The target is a DUF3617 family protein from Sphingomonadales, and the sequence used here may be just one domain of it. The site is a largely nonpolar surface where a helical stretch lies beside several strands and their connecting loops.

Target sequence: MLTALLILAASATGPSADPLAQARAGKVQCVMPNEATKTCMGLTSYKINADGSFETTTTLLIAPQPLITMTVKSPGTVKDGALCGPVNKADFEAALIEMDGKPANDAVVSAVRGQMAGALAPMDGKMGCGTEAPDGTVTVTLDGVAHPEMTQKTKWVNPGDGYKVGQ

The binder is an antibody Fv, with heavy and light chains marked HC and LC. Numbering runs sequentially along each chain and follows no antibody scheme.

Starting Fv: VH: EVQLVESGGGLVRPGRSLRLSCTVSGFNLRFYEISWVRQAPGKGLEWISFIYLFILIITKEYAASVKGRFTISRDDSKNIAYLQMNSLKTEDTAVYYCTRDNVLLERVGGRDTLDVWGQGTTVTVSS VL: DIQMTQSPSSLSASVGDRVTITCRTSQDISKGLAWYQQKPGKAPKLLIFDATKLQTGVPSRFSGSGSGTVFTLTISSLQPEDFAAYYCQQADYGQQTFGQGTRLEIK

Predicted structure:
């Protein structure tokens, strides 16, 4: 599900209809940017495969103080101008959990995974798709069902632009 | 200062509805669990419901005694959580508290502001 | 659902006594247990979290112990302000269940 939400953040919409155009240009996607602080609730990088499928590496803000993040790798595909990927519990179970930039201890890891398991249970195995509007707003479906509560603002940035995961 | 303030309680007839509000200040609601806990006169604490946002995923749970009748919700832009109580029964008569928690932050060794309770709002359901 | 059973349901004690309250859980909850104090007409107050950790501002005469399915709250030397109701709560699962409470009365 977290992967599906972050795959949801990435469609270029325009006459060319290449939703990966910004990713091909080497940009990363900042989810819910705070421009005053150059911080993101999530930050997604893309690895695009020769067949047009892709892999995401997404770092998510779990808590701002102390800083707790989760980094998830997930597969994705382009479907009908949207970026899509399955919600896989296994990808989240393999996630790197950090506190203040270092691997988190077992107690923190266990707590994050407990909350994640509870949140993911109703969505595990569903296909998430994200469609980006020209203003960077991304709308979400799960198994083709709209989830307007998951709508998020996003911005494509260069890796050197100083955007970090944080509040 | 971290605060939670409940409002919306009152006297109502069985079968009617009320909406309680939990207005928060001094913290970002996005990163916390909000629970409703009630206490009937002379009785113990009863957990009713919680809501939390994990990333963009909203999770809600309900005690069996209220499931199907009560709905918890939140509006993070207003820093308010709600409890919509439908089909009220006399056994719903209680003081209703909202409380804040974050189980994750408890594990990292004690942020002293993790458990905060409101003062409560009284709901009386009587014929 | 996780069931939480406190014992005793009530007890009488004198100022200066050592008091122990037990909470038993139907499932292993590791250290995910909290203890609360409630005085009449007041909201509950957190005493202990994560089974053993003392909340800031809580006197050191309060202590928590246990893991798994059996937990205790101990007051080492009872003070007049400690006469109250006490509740355990599990915090690690989707439902947050309270024990039925223990009333601590002066005598």
């Amino acid at each position: 599900m977290l992967t599906a939400l972050l795959i949801l953040a990435a469609s270029a919409t325009g006459p060319s209809a290449d939703p990966l155009a910004q990713a091909r240009a080497g940009k990363v996607q900042c989810v819910m940017p705070n421009e005053a602080t150059k911080t993101c609730m999530g930050l997604t990088s893309y690895k695009i495969n020769a067949d047009g499928s892709f892999e995401t590496t997404t770092t998510l803000l779990i808590a701002p103080q102390p800083l707790i993040t989760m980094t998830v790798k997930s597969p994705g595909t382009v479907k009908d101008g949207a970026l899509c990927g399955p919600v896989n519990k296994a990808d989240f179970e393999a996630a790197l959990i950090e506190m203040d930039g270092k691997p988190a201890n077992d107690a923190v890891v266990s707590a994050v995974r407990g909350q994640m398991a509870g949140a993911l249970a109703p969505m595990d195995g569903k296909m998430g798709c994200g469609t980006e509007a020209p203003d960077g707003t991304v709308t979400v479906t799960l198994d083709g069902v709209a989830h307007p509560e998951m709508t998020q603002k996003t911005k494509w940035v260069n890796p050197g632009d100083g955007y970090k995961v944080g509040q | 200062e971290v605060q939670l303030v409940e409002s919306g309680g009152g006297l109502v007839r069985p079968g009617r509805s009320l909406r309680l509000s939990c207005t928060v200040s001094g913290f970002n609601l996005r990163f916390y669990e909000i629970s409703w806990v009630r206490q009937a006169p002379g009785k113990g604490l009863e957990w009713i419901s919680f809501i939390y946002l994990f990333i963009l995923i909203i999770t809600k749970e309900y005690a069996a005694s209220v499931k199907g009748r009560f709905t918890i919700s939140r509006d993070d832009s207003k820093n308010i959580a709600y409890l919509q109580m439908n089909s009220l029964k006399t056994e719903d008569t209680a003081v209703y508290y909202c409380t804040r928690d974050n189980v994750l932050l408890e594990r990292v060794g004690g942020r002293d502001t993790l458990d905060v309770w409101g003062q409560g709002t009284t709901v009386t359901v009587s014929s | 659902d996780i069931q939480m059973t406190q014992s005793p349901s009530s007890l009488s004690a004198s100022v200066g006594d050592r008091v122990t309250i037990t909470c038993r859980t139907s499932q292993d909850i590791s250290k995910g247990l909290a203890w609360y104090q409630q005085k009449p007409g007041k909201a509950p107050k957190l005493l202990i979290f994560d089974a053993t950790k003392l909340q800031t501002g809580v006197p050191s005469r309060f202590s928590g112990s246990g893991s798994g399915t059996v937990f205790t709250l101990t007051i080492s030397s009872l003070q007049p302000e400690d006469f109250a109701a006490y509740y355990c709560q599990q915090a690690d699962y989707g439902q947050q269940t309270f024990g039925q409470g223990t009333r601590l009365e002066i005598k």

Every structure and outcome here comes from computational prediction, and none has been checked by experiment.

At the start, HC R30 and F31 in CDR-H1 sit around target M41. CDR-H2, including HC F54 through I57, spreads from the strand carrying target I62 to the helix carrying Q115 and A119, while CDR-H3 lies near target P66, I68 and A111. Each round applies mutations to the best design so far, the incumbent, and is judged against it.

Round 1 tries HC R30D+F54G+L105N, and the result is a large predicted loss. The variant has no reliable pose, so only the old contacts can guide us. HC R30 lies against target M32 and M41, HC F54 against I62, M70, Q115, M116 and A119, and HC L105 grazes the loop around P66. All three replacements remove nonpolar surface. Losing the phenyl ring looks the most costly, but the round cannot separate the effects.

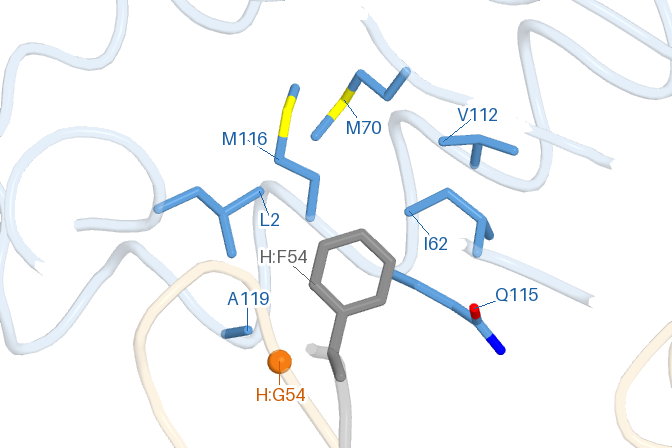
HC F54G laid onto the incumbent's pose near target I62, Q115, M116 and A119, with the old side chain in gray, the new residue in orange and target residues in blue. Each close-up shows one of several predicted models, with close polar atoms joined by dashes; only those that persist from model to model count as bonds in the text.

Round 2, HC I55G+L56M+V103I, is computed to be favorable. HC position 55 gives up its packing on target L2, L60 and I62. HC M56 keeps the leucine's contact with target Q152 and trades L5 for M32, while position 103 in CDR-H3 goes from brushing Q115 to no consistent contact. Glycine may let CDR-H2 turn more comfortably, and flexible methionine may fit the strands better, though neither idea is tested alone. All three mutations carry forward.

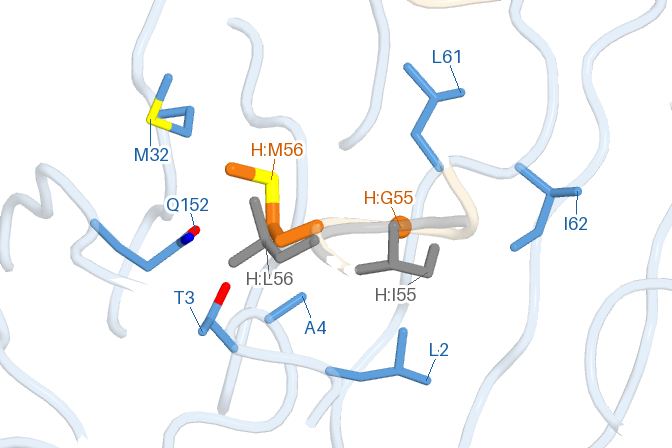
HC L56M and I55G with target residues including L2, M32, L61, I62 and Q152.

Round 3 brings HC I58L+V108F+G109Y and a large predicted loss. HC positions 58 and 109 make no lasting target contact before or after, and HC F108 meets target V108 as the valine does. The pose shifts, however. HC Y52 gains a hydrogen bond to target Q115, and HC M56 and I57 find new partners, but HC F54 loses A119, M56 loses Q152 and I57 loses M123. Two new aromatic rings in CDR-H3 may be hard to accommodate without moving the Fv.

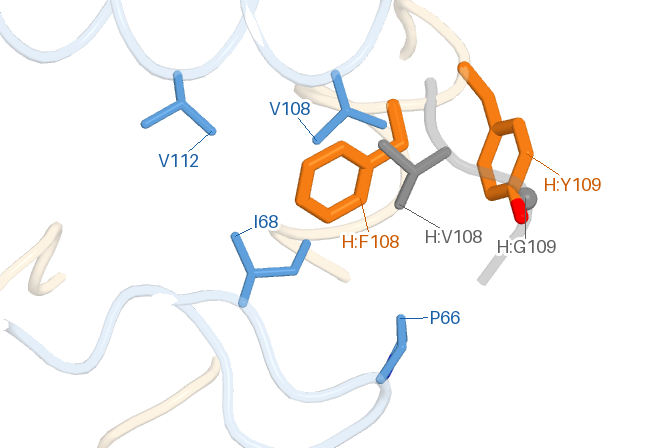
HC V108F and G109Y beside target P66, I68, V108 and V112.

In round 4, HC L104K alone is computed to be strongly unfavorable. The leucine, in CDR-H3, rests on target I68, A111 and V112, and with lysine there is no dependable pose. None of those neighbors can pair with a charge, so the likely problem is an ammonium group that would have to shed its water with nothing in return.

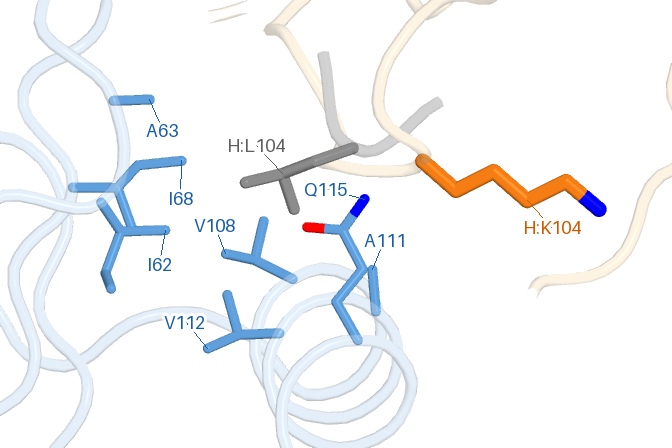
HC L104K among target residues including I62, I68, A111 and V112.

Round 5 combines HC F54G+T59S+R111Q, for a large predicted loss. The complex is again too uncertain to read. In the incumbent, HC T59 only skims target A119 and HC R111 only skims Q65, whereas HC F54 is packed between I62 and the helix. F54G is the natural suspect, being shared with round 1, but it has company both times.

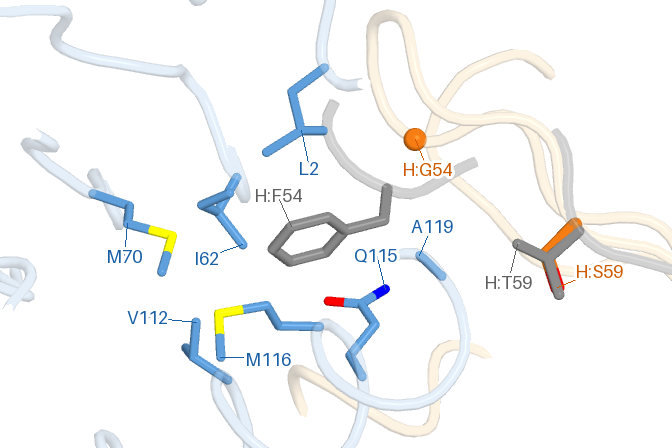
HC F54G and T59S laid onto the incumbent's pose, with target residues including I62, Q115, M116 and A119.

Round 6 changes the same threonine in another way, HC T59W, and yields a predicted gain. Where threonine hardly reaches target A119, tryptophan packs on Q115, G118 and A119 and hydrogen bonds to the G118 backbone. Glycine and alanine leave a low, open spot on a helix, which plausibly suits a broad ring that also carries a hydrogen bond donor. Elsewhere, HC Y52 takes over from LC Y93 in hydrogen bonding to target Q115, and HC M56 picks up V31 and M41. W59 joins the incumbent.

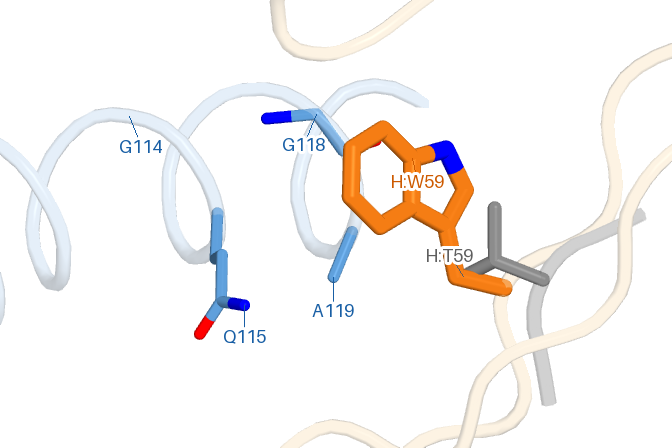
HC T59W against target G114, Q115, G118 and A119.

Round 7 tests HC I58L by itself and is computed to be neutral. The isoleucine in CDR-H2 has only a glancing contact with target E149, and the leucine has no regular partner, so little is at stake in swapping these isomers. The HC Y52 hydrogen bond to target Q115 disappears at no evident cost. The mutation is not kept, and it now seems an unlikely cause of the loss in round 3.

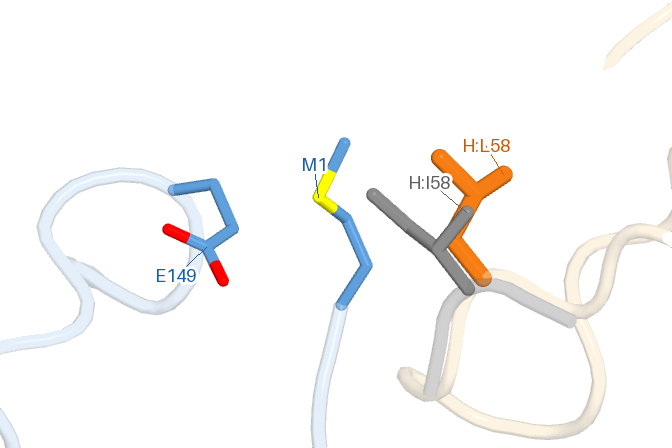
HC I58L with target M1 and E149.

Round 8 is HC F31N, which comes out as a large predicted loss. The phenylalanine covers target M41, L61, P64 and Q167, and the asparagine variant cannot be placed with confidence. A short polar amide presumably cannot stand in for a ring on this mostly hydrophobic patch. As a single change, this is good evidence that the modelled interface depends on position 31.

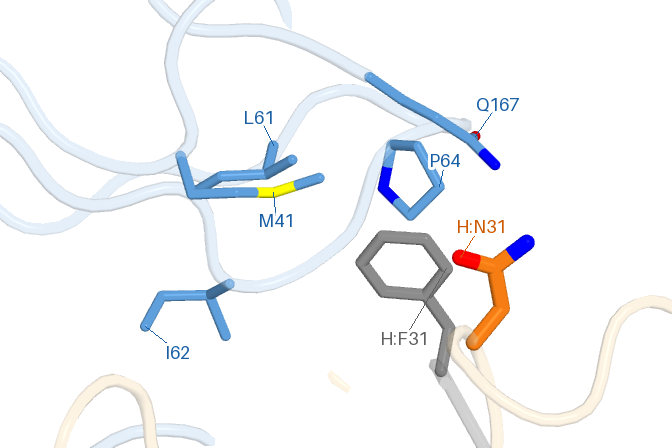
HC F31N laid onto the incumbent's pose, with target M41, L61, I62, P64 and Q167.

For round 9, HC F54S+M56I+L104V is computed to be strongly unfavorable. No trustworthy pose emerges. Serine removes the ring from the target's I62 and helix surface, isoleucine puts a stiffer, branched chain where methionine reaches V31 and M41, and valine shortens the reach toward I68, A111 and V112. Three packing positions change at once, and any of them could contribute.

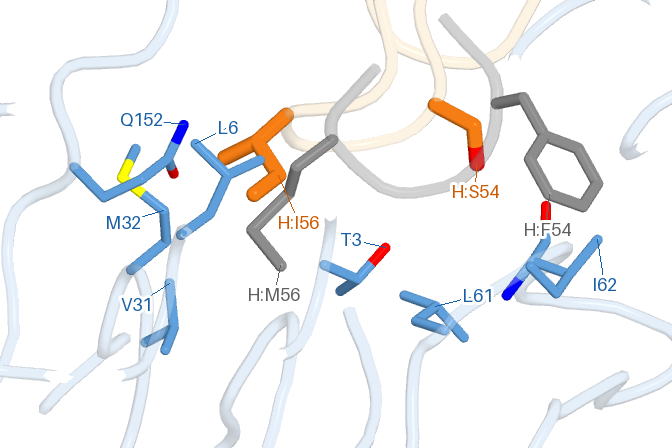
HC M56I and F54S laid onto the incumbent's pose, with target residues including V31, M32, L61, I62 and Q152.

Round 10, HC F31R+G55L+W59H, gives a large predicted loss. With no credible pose for the variant, the explanation has to come from the incumbent. Arginine brings a charge to the patch around target M41 and L61, leucine adds bulk where HC G55 just brushes L61 and I62, and histidine offers a smaller ring to G118 and A119. The outcome agrees with rounds 6 and 8 without singling out one mutation.

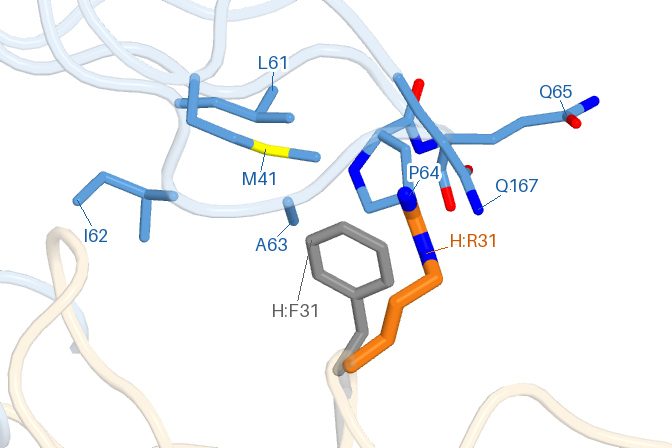
HC F31R laid onto the incumbent's pose, with target residues including M41, L61, P64 and Q167.

Round 11 isolates HC V108F, and the computed effect is strongly unfavorable. The valine packs on target P66, M99 and V108. Phenylalanine keeps target V108 but exchanges the others for I68 and A111, and LC Y93 loses its contact with A111. The ring may be intruding on surface that HC L104 and LC Y93 already use, although the contacts do not fully explain the size of the loss. This mutation could also account for round 3.

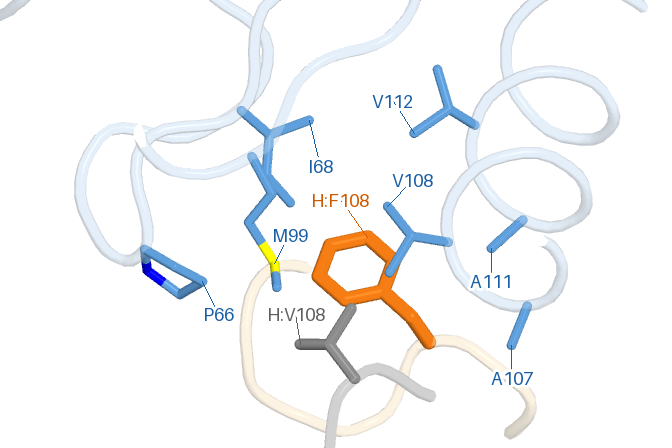
HC V108F among target residues including P66, I68, M99, V108 and A111.

With HC Y52R+F54I+G55A, round 12 shows a predicted loss, milder than those before it. HC R52 preserves both the tyrosine's hydrogen bond and its packing with target Q115. HC I54 holds Q115 and M116 but lets go of I62, M70, V112 and A119, and HC A55 now touches L60. HC L104 also loses target I68, and LC Y93 loses Q115. The packing looks thinner overall, but which mutation causes that is unresolved.

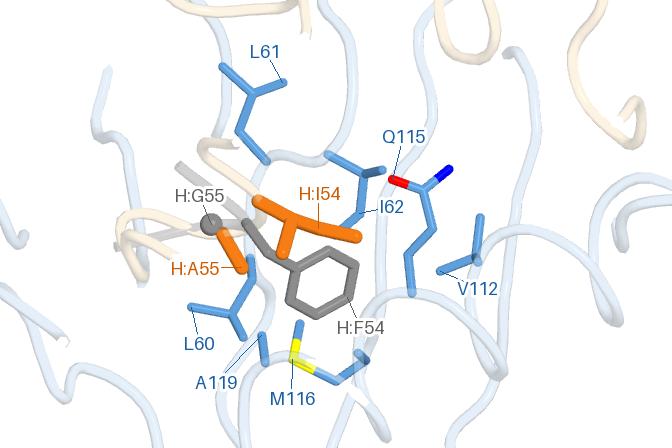
HC F54I and G55A with target residues including L60, I62, Q115 and M116.

Round 13 introduces HC F31I+Y52E+I57V and is computed to be very unfavorable. HC I31 retains target P64 and Q167 but no longer reaches M41 or L61, which suggests that being hydrophobic is not enough here. HC E52 still hydrogen bonds to target Q115, without the ring's packing. HC V57 stays on A119 and L120 and trades L2 for M1 and M116. Nearby, HC F54 loses target M70 and A119, and HC M56 moves from V31 to M32. The blame may well be shared.

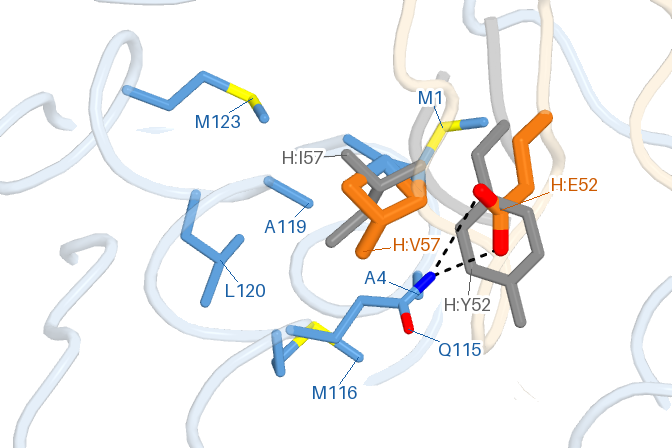
HC I57V and Y52E with target residues including Q115, M116, A119 and L120.

In round 14, HC N28D produces a predicted gain. The asparagine in CDR-H1 only grazes target Q167, while aspartate forms a hydrogen bond to it. Q167 ends the target chain shown, and a carboxylate is a good acceptor that can probably stay partly solvated at this edge. The HC Y52 hydrogen bond to target Q115 drops out again, another sign that it is dispensable. D28 is carried forward.

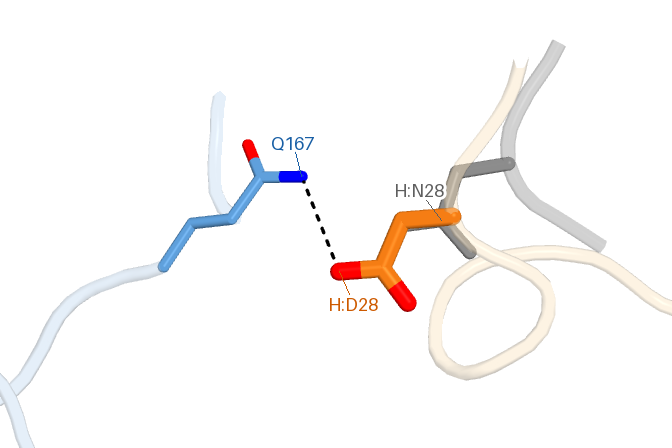
HC N28D next to target Q167.

Round 15 tries HC F54I alone, with essentially no predicted change. Isoleucine keeps target I62, Q115 and M116 while giving up V112 and A119. HC L104 loses target A111, and HC V108 moves from target V108 to P66. So position 54 need not be aromatic, and a sizable aliphatic side chain can serve. That points to Y52R, G55A or the combination as the trouble in round 12, though that round lacks D28. The incumbent keeps F54.

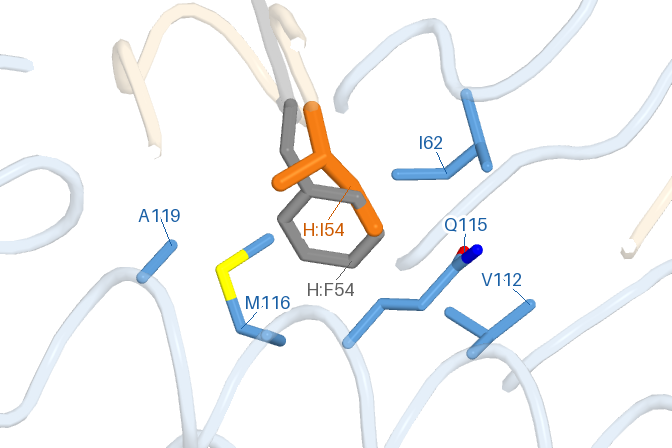
HC F54I with target I62, V112, Q115, M116 and A119.

The best design overall is the one from round 14, carrying HC N28D+I55G+L56M+T59W+V103I. It represents a large predicted gain over the start, and its interface is modelled with confidence.

Final Fv: VH: EVQLVESGGGLVRPGRSLRLSCTVSGFDLRFYEISWVRQAPGKGLEWISFIYLFGMIIWKEYAASVKGRFTISRDDSKNIAYLQMNSLKTEDTAVYYCTRDNILLERVGGRDTLDVWGQGTTVTVSS VL: DIQMTQSPSSLSASVGDRVTITCRTSQDISKGLAWYQQKPGKAPKLLIFDATKLQTGVPSRFSGSGSGTVFTLTISSLQPEDFAAYYCQQADYGQQTFGQGTRLEIK

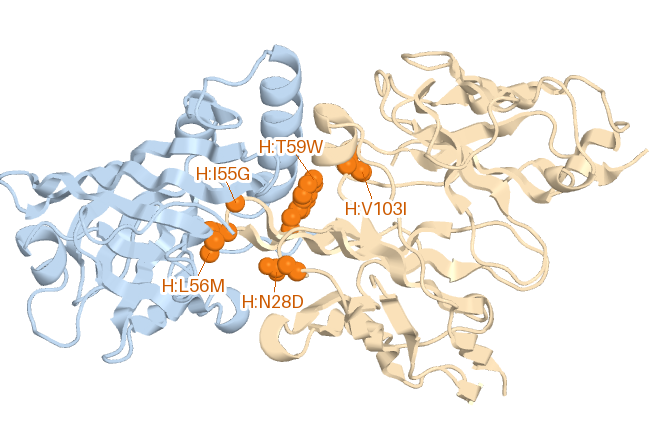
The whole final complex, with the target in pale blue, the Fv in pale orange and side chains that differ from the start as orange spheres.

For this target, the predictions favor well-fitted hydrophobic side chains on three neighboring patches. HC F31 covers target M41, L61 and P64. A bulky nonpolar residue at HC 54, phenylalanine or isoleucine, bridges target I62 and the helix at Q115 and M116. HC L104 fills the spot formed by target I68, A111 and V112. Around these, the predictions favor tryptophan at HC 59 over target G118 and A119, aspartate at HC 28 facing Q167, and compact valine at HC 108. HC G55 and M56 are supported only as a set with I103, while HC I57 and LC Y93 add packing along the helix.

The mutations to avoid, on the same computed evidence, are asparagine at HC 31, lysine at HC 104 and phenylalanine at HC 108. Glycine or serine at HC 54 is suspect too, though seen only in combinations. A hydrogen bond to target Q115 appears in both gains and losses, so it is a poor reason to give up nonpolar packing.